Reading a minibinder interface, mutation by mutation

The target was a 4Fe-4S Mo/W bis-MGD-type domain-containing protein from Pseudomonadota, and the sequence used may be just one domain of it.

Target: MKRLIARALRRLGWLRYDLLISPVAQHPGKNAVPPGELWLVIDTGVKKWACMSCPGGCGVQIALSLNPDRRPRWSVETDFWGRPTVSPSIHQHRACSCHFWVKKGVIEWCR

Starting minibinder, 81 residues: NKKRRDYGFYVITDEGEKLLEYLEKRKEKFPKFKFGVDENNIIMMEPKNEEDLEKMSEEELEEIEEKFYELVKEFFEELKQ

A model of the two together, with the target as the first chain:
């Protein structure tokens, strides 16, 4: 499985990422998404949400709408290894204040 | 242009209505943009029209982004007081 290979390559220092996509059929409950994963909610083949635990460690779960017909909206692209790229950046002020990009599974902090 | 049509600045917060009010009082700092808040308290600053967006340089957009996020930081710092 590509996912197991990606994890092995990361452990060896050959592949860099902080997050891998996990497809799920239902929106996760409060604080259900573990660190290191971006849960991609797919309902009947339609991508609806991208959910992740705040990378700052505060425990807040971030839910990003992927609905192309509404604003605000994010887009999620997946590479060969299952590493997400999310656009635009994520800026949240709930339990902590954080502003970051997700690029090929790597968290890139703004300021 | 598809790249420019998707341009927008978002803040995920629990203080959406108060932050919107704060931003609206200062809207003249962003004459080509409009503010909104959704049902999930996500604040949005988006271009009023795509034509104005297409005329802006990347440097102008970066400057606007920086001003917006600094204003958001100021709001939350004042909220702590």
């Amino acid at each position: 499985m590509k996912r197991l290979i990606a994890r092995a390559l990361r452990r060896l220092g050959w592949l860099r990422y902080d997050l891998l996509i996990s497809p799920v059929a239902q929106h996760p409950g409060k604080n259900a998404v573990p660190p290191g994963e971006l849960w991609l909610v797919i309902d009947t083949g339609v991508k609806k949400w991208a959910c992740m635990s705040c990378p700052g460690g505060c425990g807040v779960q971030i839910a990003l709408s992927l609905n192309p017909d509404r604003r605000p909206r994010w887009s999620v692209e997946t590479d060969f290894w299952g590493r997400p790229t999310v656009s635009p950046s994520i800026h949240q002020h709930r339990a902590c204040s954080c502003h970051f990009w997700v690029k090929k599974g790597v968290i890139e902090w703004c300021r | 242009n598809k790249k420019r049509r998707d341009y927008g600045f978002y803040v995920i917060t629990d203080e959406g209505e108060k932050l919107l009010e704060y931003l609206e009082k200062r809207k003249e700092k962003f004459p080509k943009f409009k503010f909104g808040v959704d049902e999930n308290n996500i604040i949005m600053m988006e271009p009023k029209n795509e034509e104005d967006l297409e005329k802006m340089s990347e440097e102008e957009l970066e400057e606007i982004e920086e001003k917006f996020y600094e204003l958001v930081k100021e709001f939350f710092e004042e909220l702590k007081q």

The site on the target combined strand residues, including H91, Q92, H99 and W101, with loops carrying R71 to W74, P88, H93, R94 and R111. It offered aromatic rings, backbone groups and plenty of positive charge.

A script chose the binder mutations, and each trial was compared with the parent, meaning the best design up to that point. All structures and binding effects here were computed, so treat them as informed guesses rather than measurements.

Trial 1. D38→E in strand 2 was paired with F76→L in helix 3. The predicted effect on target engagement was a large drop. In the parent, D38 had rested against the target's P72, and F76 against its H93. A longer acid might have fitted poorly, or leucine might have been a weak substitute for a flat ring, but the mutant could not be placed reliably enough to tell.

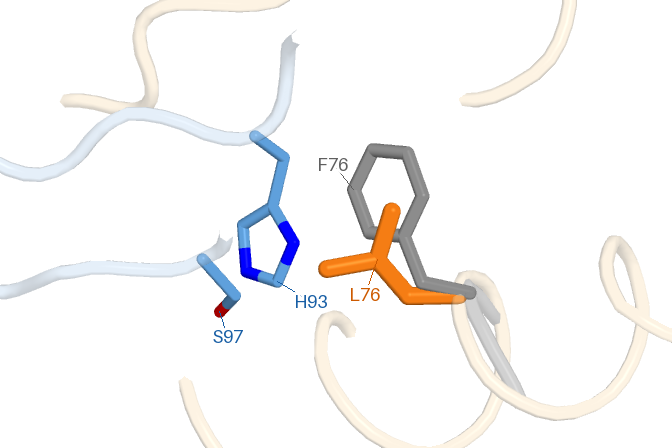
F76→L laid onto the parent's pose near target H93 and S97, with the old side chain gray, the new one orange and target residues blue. Only one of the repeated predictions is pictured each time, with dashes for its possible hydrogen bonds; a bond that most other predictions lack is treated as absent in the text.

Trial 2. The Y10→W mutant, altered in strand 1, was expected to bind far less avidly than the parent. Tyrosine had nestled among the target's P72, W74 and P88, and prolines make good partners for aromatic rings. With tryptophan, no convincing pose emerged. Its double ring may have been the wrong size or shape for that spot.

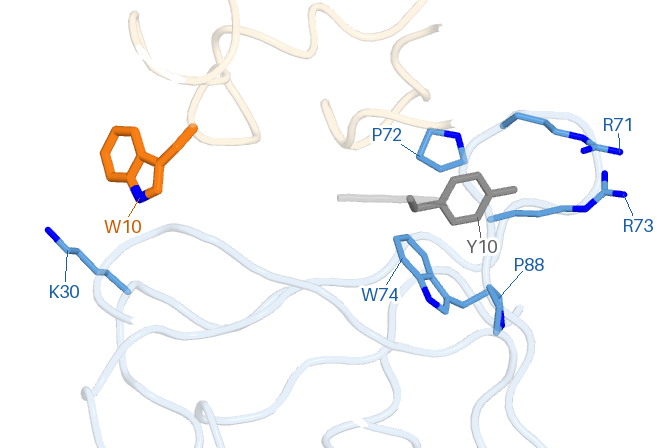
Y10→W laid onto the parent's pose, with target P72, W74 and P88.

Trial 3. If I had to sum up the prediction for V11→D with Y69→T, it would be "much worse". V11 in strand 1 and Y69 in helix 3 had both touched the target's H91, and Y69 also reached its H99. The mutant's position was uncertain. Aspartate is a poor strand former and threonine lacks a ring's reach, so either could have been responsible.

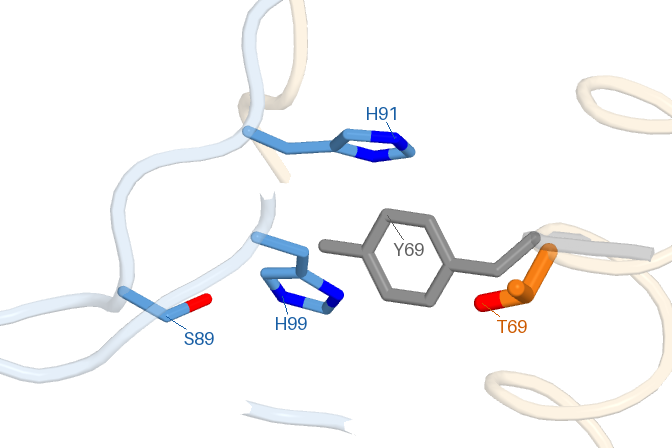
Y69→T laid onto the parent's pose, with target S89, H91 and H99.

Trial 4. Modelling I42→K with E66→Q suggested far poorer binding. I42 in strand 3 had lain against the target's P72 and W74, while E66 in helix 3 formed a salt bridge with its R111. The mutations put a charge on a greasy patch and removed a charge that complemented the target. Both were plausible costs, though there was no dependable pose to inspect.

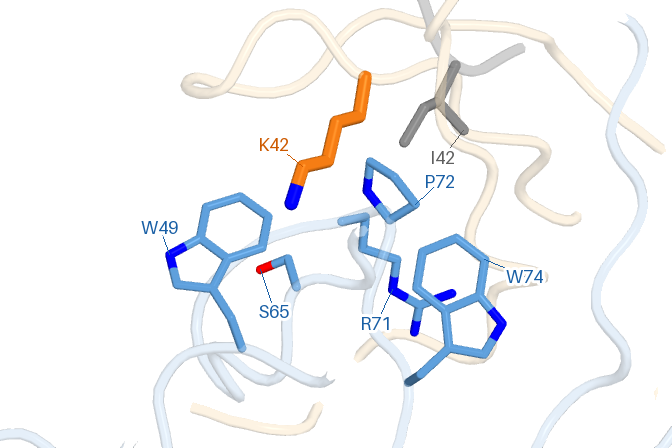
I42→K laid onto the parent's pose, with target R71, P72 and W74.

Trial 5. For Y10→V with E70→A, predicted engagement was reduced. Valine kept the target's P72 and W74 but fell short of P88, and alanine gave up helix 3's salt bridge from position 70 to target R111. The binder also shifted, losing backbone hydrogen bonds to target R71 and R94. The cost could not be divided between the two mutations.

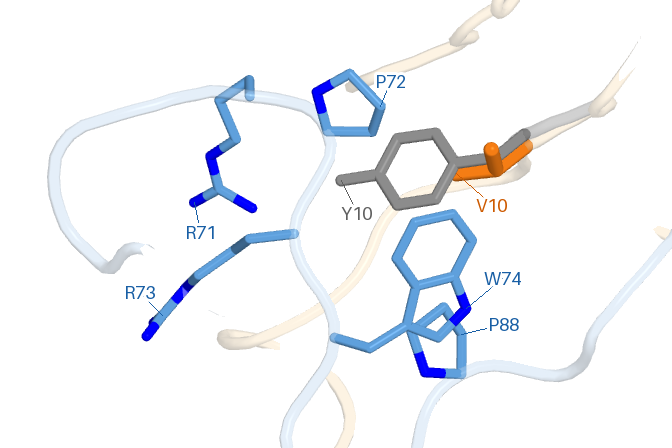
Y10→V with target P72, W74 and P88.

Trial 6. The T13→W mutant was predicted to bind more avidly than the parent. In the loop after strand 1, threonine had hydrogen bonded to the backbone of the target's H93. Tryptophan kept such a bond, pressed against H93 and added a backbone hydrogen bond to target R94. Its broad ring probably helped, even though binder R5 and E46 lost polar links to target R71. This became the parent.

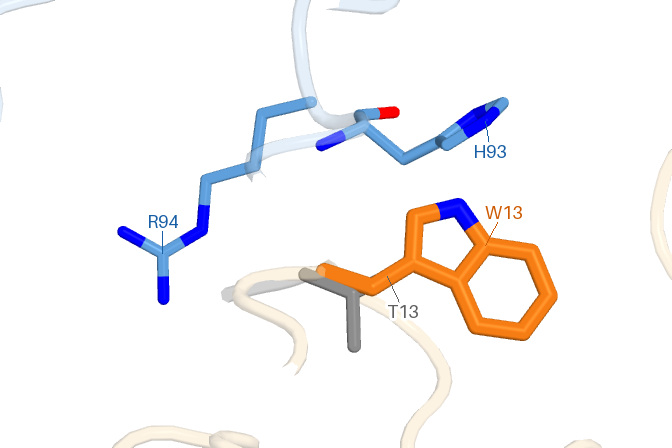
T13→W with target H93 and R94.

Trial 7. In a word, the forecast for K3→N with Y7→H was "better". Neither new loop residue held a lasting contact with the target, and Y7's backbone hydrogen bond to target R71 disappeared. Elsewhere, binder Y10 traded a hydrogen bond to R71 for packing, P47 also settled against R71, and E70 paired with target R111. Shedding a lysine might have suited this arginine-rich site, but the contacts gave no direct explanation. Both mutations were carried forward.

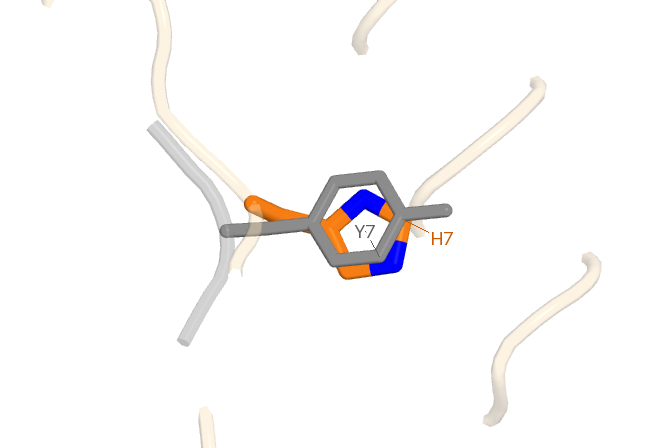
Y7→H, with no target residue close enough to draw.

Trial 8. The calculation for E50→R in helix 2 suggested poorer binding. Glutamate had formed a salt bridge with the target's R71, and arginine put a like charge beside it. Binder Y10 and P47 lost their packing on R71 too. Repulsion probably outweighed the new contacts that binder H7 made with target R73, S87 and P88.

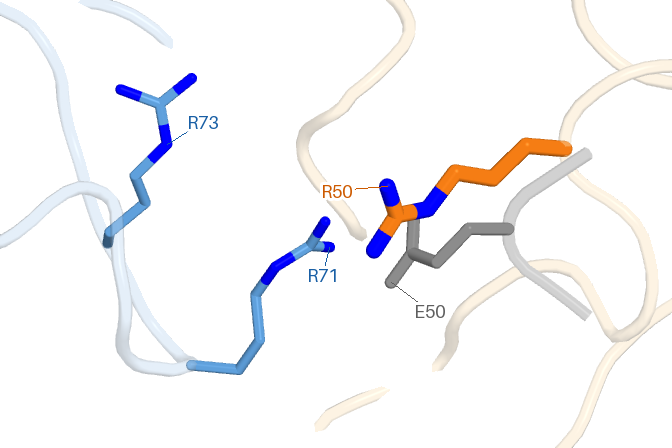
E50→R with target R71 and R73.

Trial 9. With D14→Q and E65→D, modelled engagement fell. The loop residue D14 had touched the target's R94 and formed a salt bridge with it, whereas glutamine made no lasting contact. The binder adopted a different pose, in which position 65 of helix 3 went from grazing target S89 and W101 to pairing with R71 and R73. New salt bridges evidently did not make up for the arrangement they replaced.

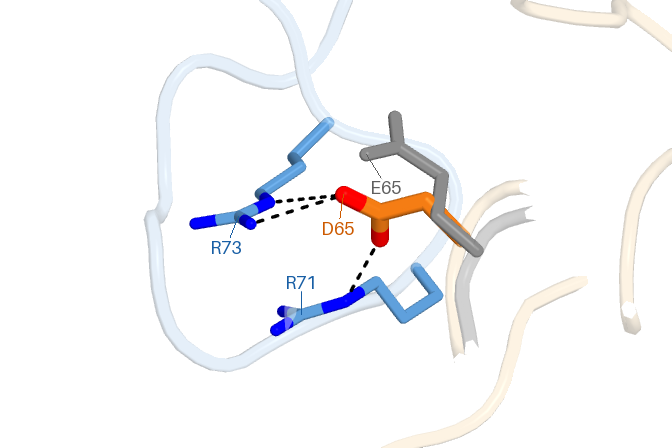
E65→D with target R71 and R73, the old binder laid onto the new pose.

Trial 10. The I42→V mutant was expected to bind less avidly than the parent. One carbon shorter, valine still touched the target's P72 but no longer its W74. Binder D6 and H7 gained hydrogen bonds around target R71 and R73, while Y10 lost packing on R71 and W13 lost its backbone bond to R94. In this setting, the smaller side chain seemed to loosen the fit.

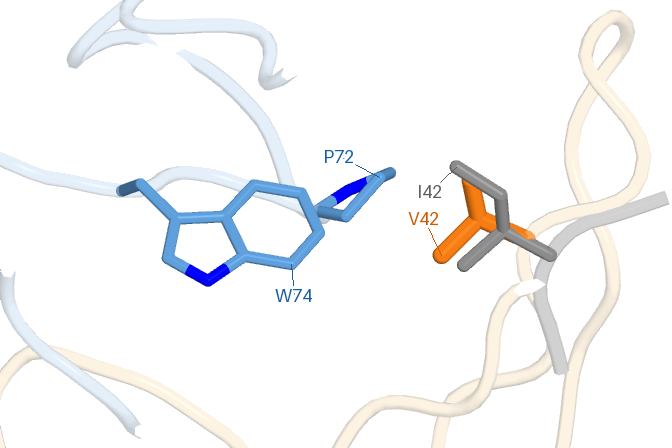
I42→V with target P72 and W74.

Trial 11. My summary of the prediction for G8→M would be "far worse". Both residues only brushed the target's P88, so the added bulk bought no real contact. Meanwhile, binder W13 lost its hydrogen bond to target H93, Y10 and P47 came off target R71, and R5 approached the like-charged target R73. Perhaps the loop before strand 1 needed glycine's backbone freedom.

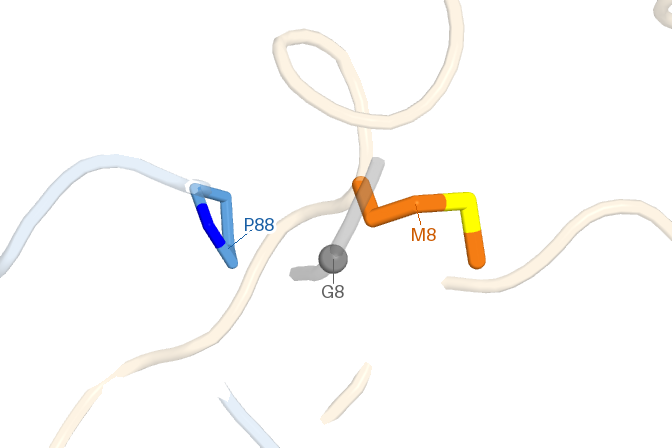
G8→M with target P88.

Trial 12. Modelling I12→D with K73→Q pointed to much poorer binding. I12 in strand 1 had packed against the target's W74, Q92 and R94, with backbone-to-backbone hydrogen bonds to H91 and H93. Aspartate kept none of this, and the binder sat differently. In helix 3, glutamine removed a positive charge near target R111, which looked harmless. I suspect the lost strand pairing mattered most, though neither mutation was tested alone.

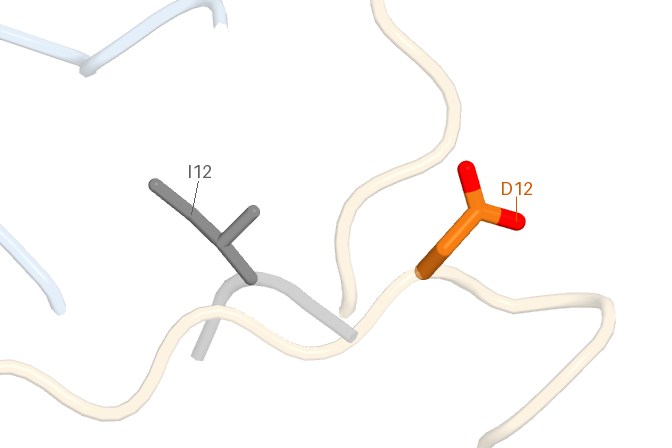
I12→D, with the old binder laid onto the new pose and no target residue close enough to draw.

Trial 13. The computed effect of V11→T with E39→Q on engagement was a steep decline. V11 had only grazed the target's H91 in this parent, while the loop residue E39 formed a salt bridge with target R70. Both swaps roughly preserved shape, yet no trustworthy pose resulted. The added hydroxyl or the missing charge could have mattered, but the contacts did little to explain so large a drop.

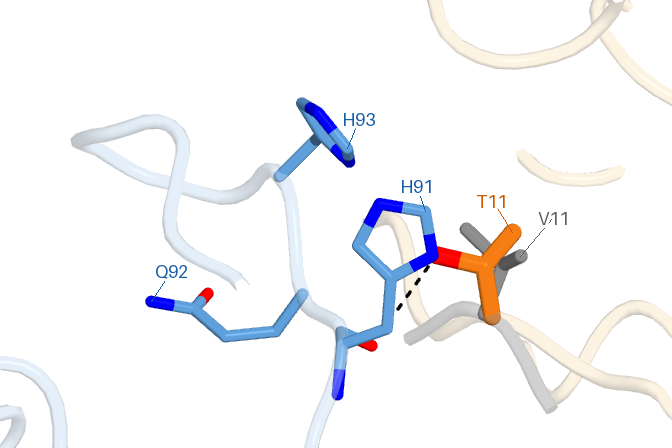
V11→T with target H91, Q92 and H93.

Trial 14. The mutant combining I42→V and Y69→H was predicted to bind more avidly than the parent. Valine again lost the target's W74. Histidine kept tyrosine's packing on target H91 and H99 and added a hydrogen bond to H91. Binder Y10 gained contact with target R73, while E70 lost its bridge to R111. Since I42→V alone had hurt this same parent, the gain pointed to Y69→H, at least alongside valine. Both mutations entered the new parent.

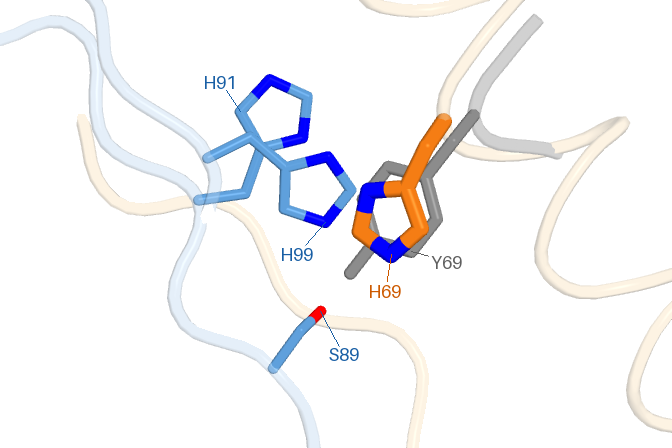
Y69→H with target S89, H91 and H99.

Trial 15. For V72→I with K73→I in helix 3, I would sum up the prediction as "much worse". Position 72 touched the target's H91 before and after. K73, however, had by now been lying against target H91 and H99 and hydrogen bonding to H99, whereas isoleucine merely skimmed H91 and H93. Losing lysine's reach and polar tip was a likely cost, though the extra bulk at 72 may have contributed.

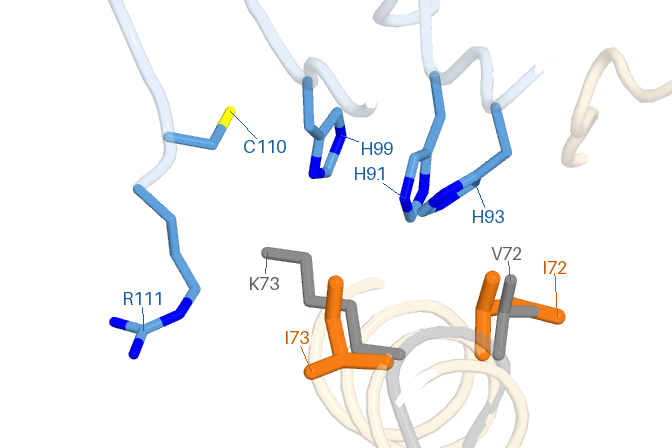
K73→I and V72→I with target H91, H93 and H99.

Trial 16. The calculation for Y10→M with V11→Y suggested far weaker binding. In this parent, Y10 touched the target's R71 through W74 plus P88, and hydrogen bonded to the backbone of R73. Methionine offered neither ring nor hydroxyl, and a tyrosine at 11 may have crowded target H91. With no credible pose, both explanations remained guesses.

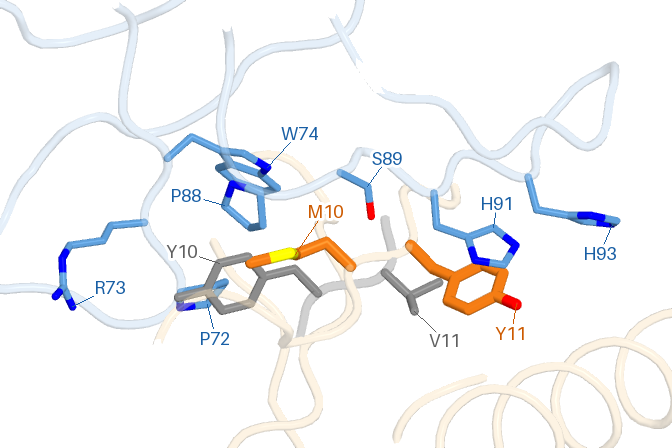
Y10→M and V11→Y laid onto the parent's pose, with target P72, W74, P88 and H91.

Trial 17. For Y10→W with D38→W, predicted engagement was sharply reduced. The parent's Y10 and D38 had both met the target's P72, and two tryptophans may have overfilled that area. The mutant found no convincing placement. Y10→W had already been damaging alone in the starting design, so this said little about D38→W.

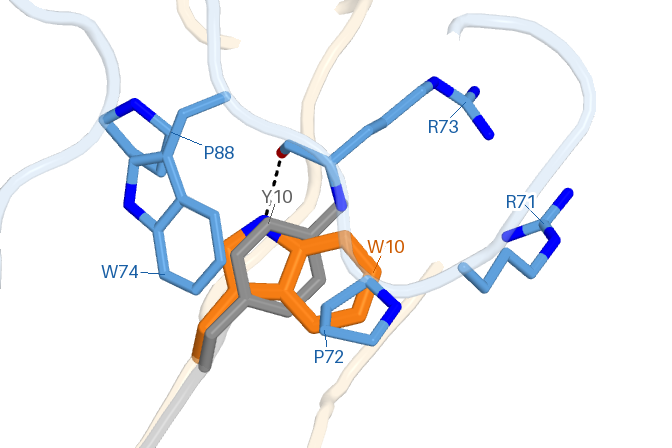
Y10→W laid onto the parent's pose, with target R71, P72, R73, W74 and P88.

The best design came from trial 14 and carried K3→N, Y7→H, T13→W, I42→V and Y69→H. It was predicted to bind far better than the start, with a confidently modelled interface.

Final design: NKNRRDHGFYVIWDEGEKLLEYLEKRKEKFPKFKFGVDENNVIMMEPKNEEDLEKMSEEELEEIEEKFHELVKEFFEELKQ

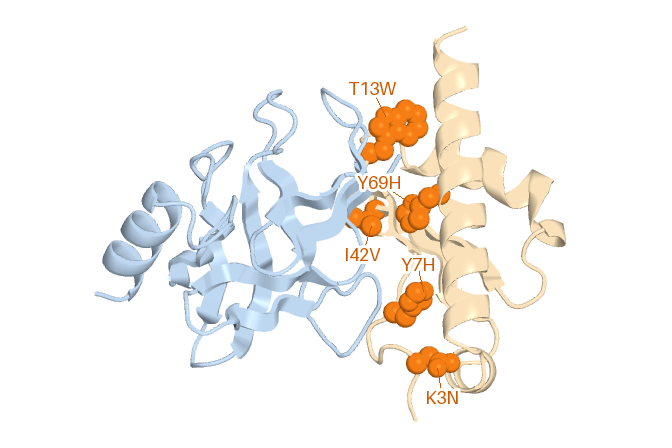
The final complex, with the target pale blue, the binder pale orange and side chains that differ from the start as orange spheres.

What did this target want? The predictions favored a binder strand paired with the backbone of target H91 and H93, with nonpolar V11 and I12 and a large aromatic, W13, against H93. Tyrosine at binder position 10 suited the target's P72, W74 and P88 loops, and every design replacing it fared worse. Nonpolar residues at 42 and 44 also covered target P72.

On binder helix 3, the predictions favored H69 and K73, which both packed against and hydrogen bonded to the target's H91 and H99 patch, with V72 and F76 lying against H91 and H93. Binder acids D6, D14 and E50 met target R73, R94 and R71, respectively.

The clearest things to avoid were a positive charge at binder position 50, methionine in place of G8, and tryptophan at 10. Charges at 11, 12 or 42 also looked unfavorable, although each was only tried alongside a second mutation.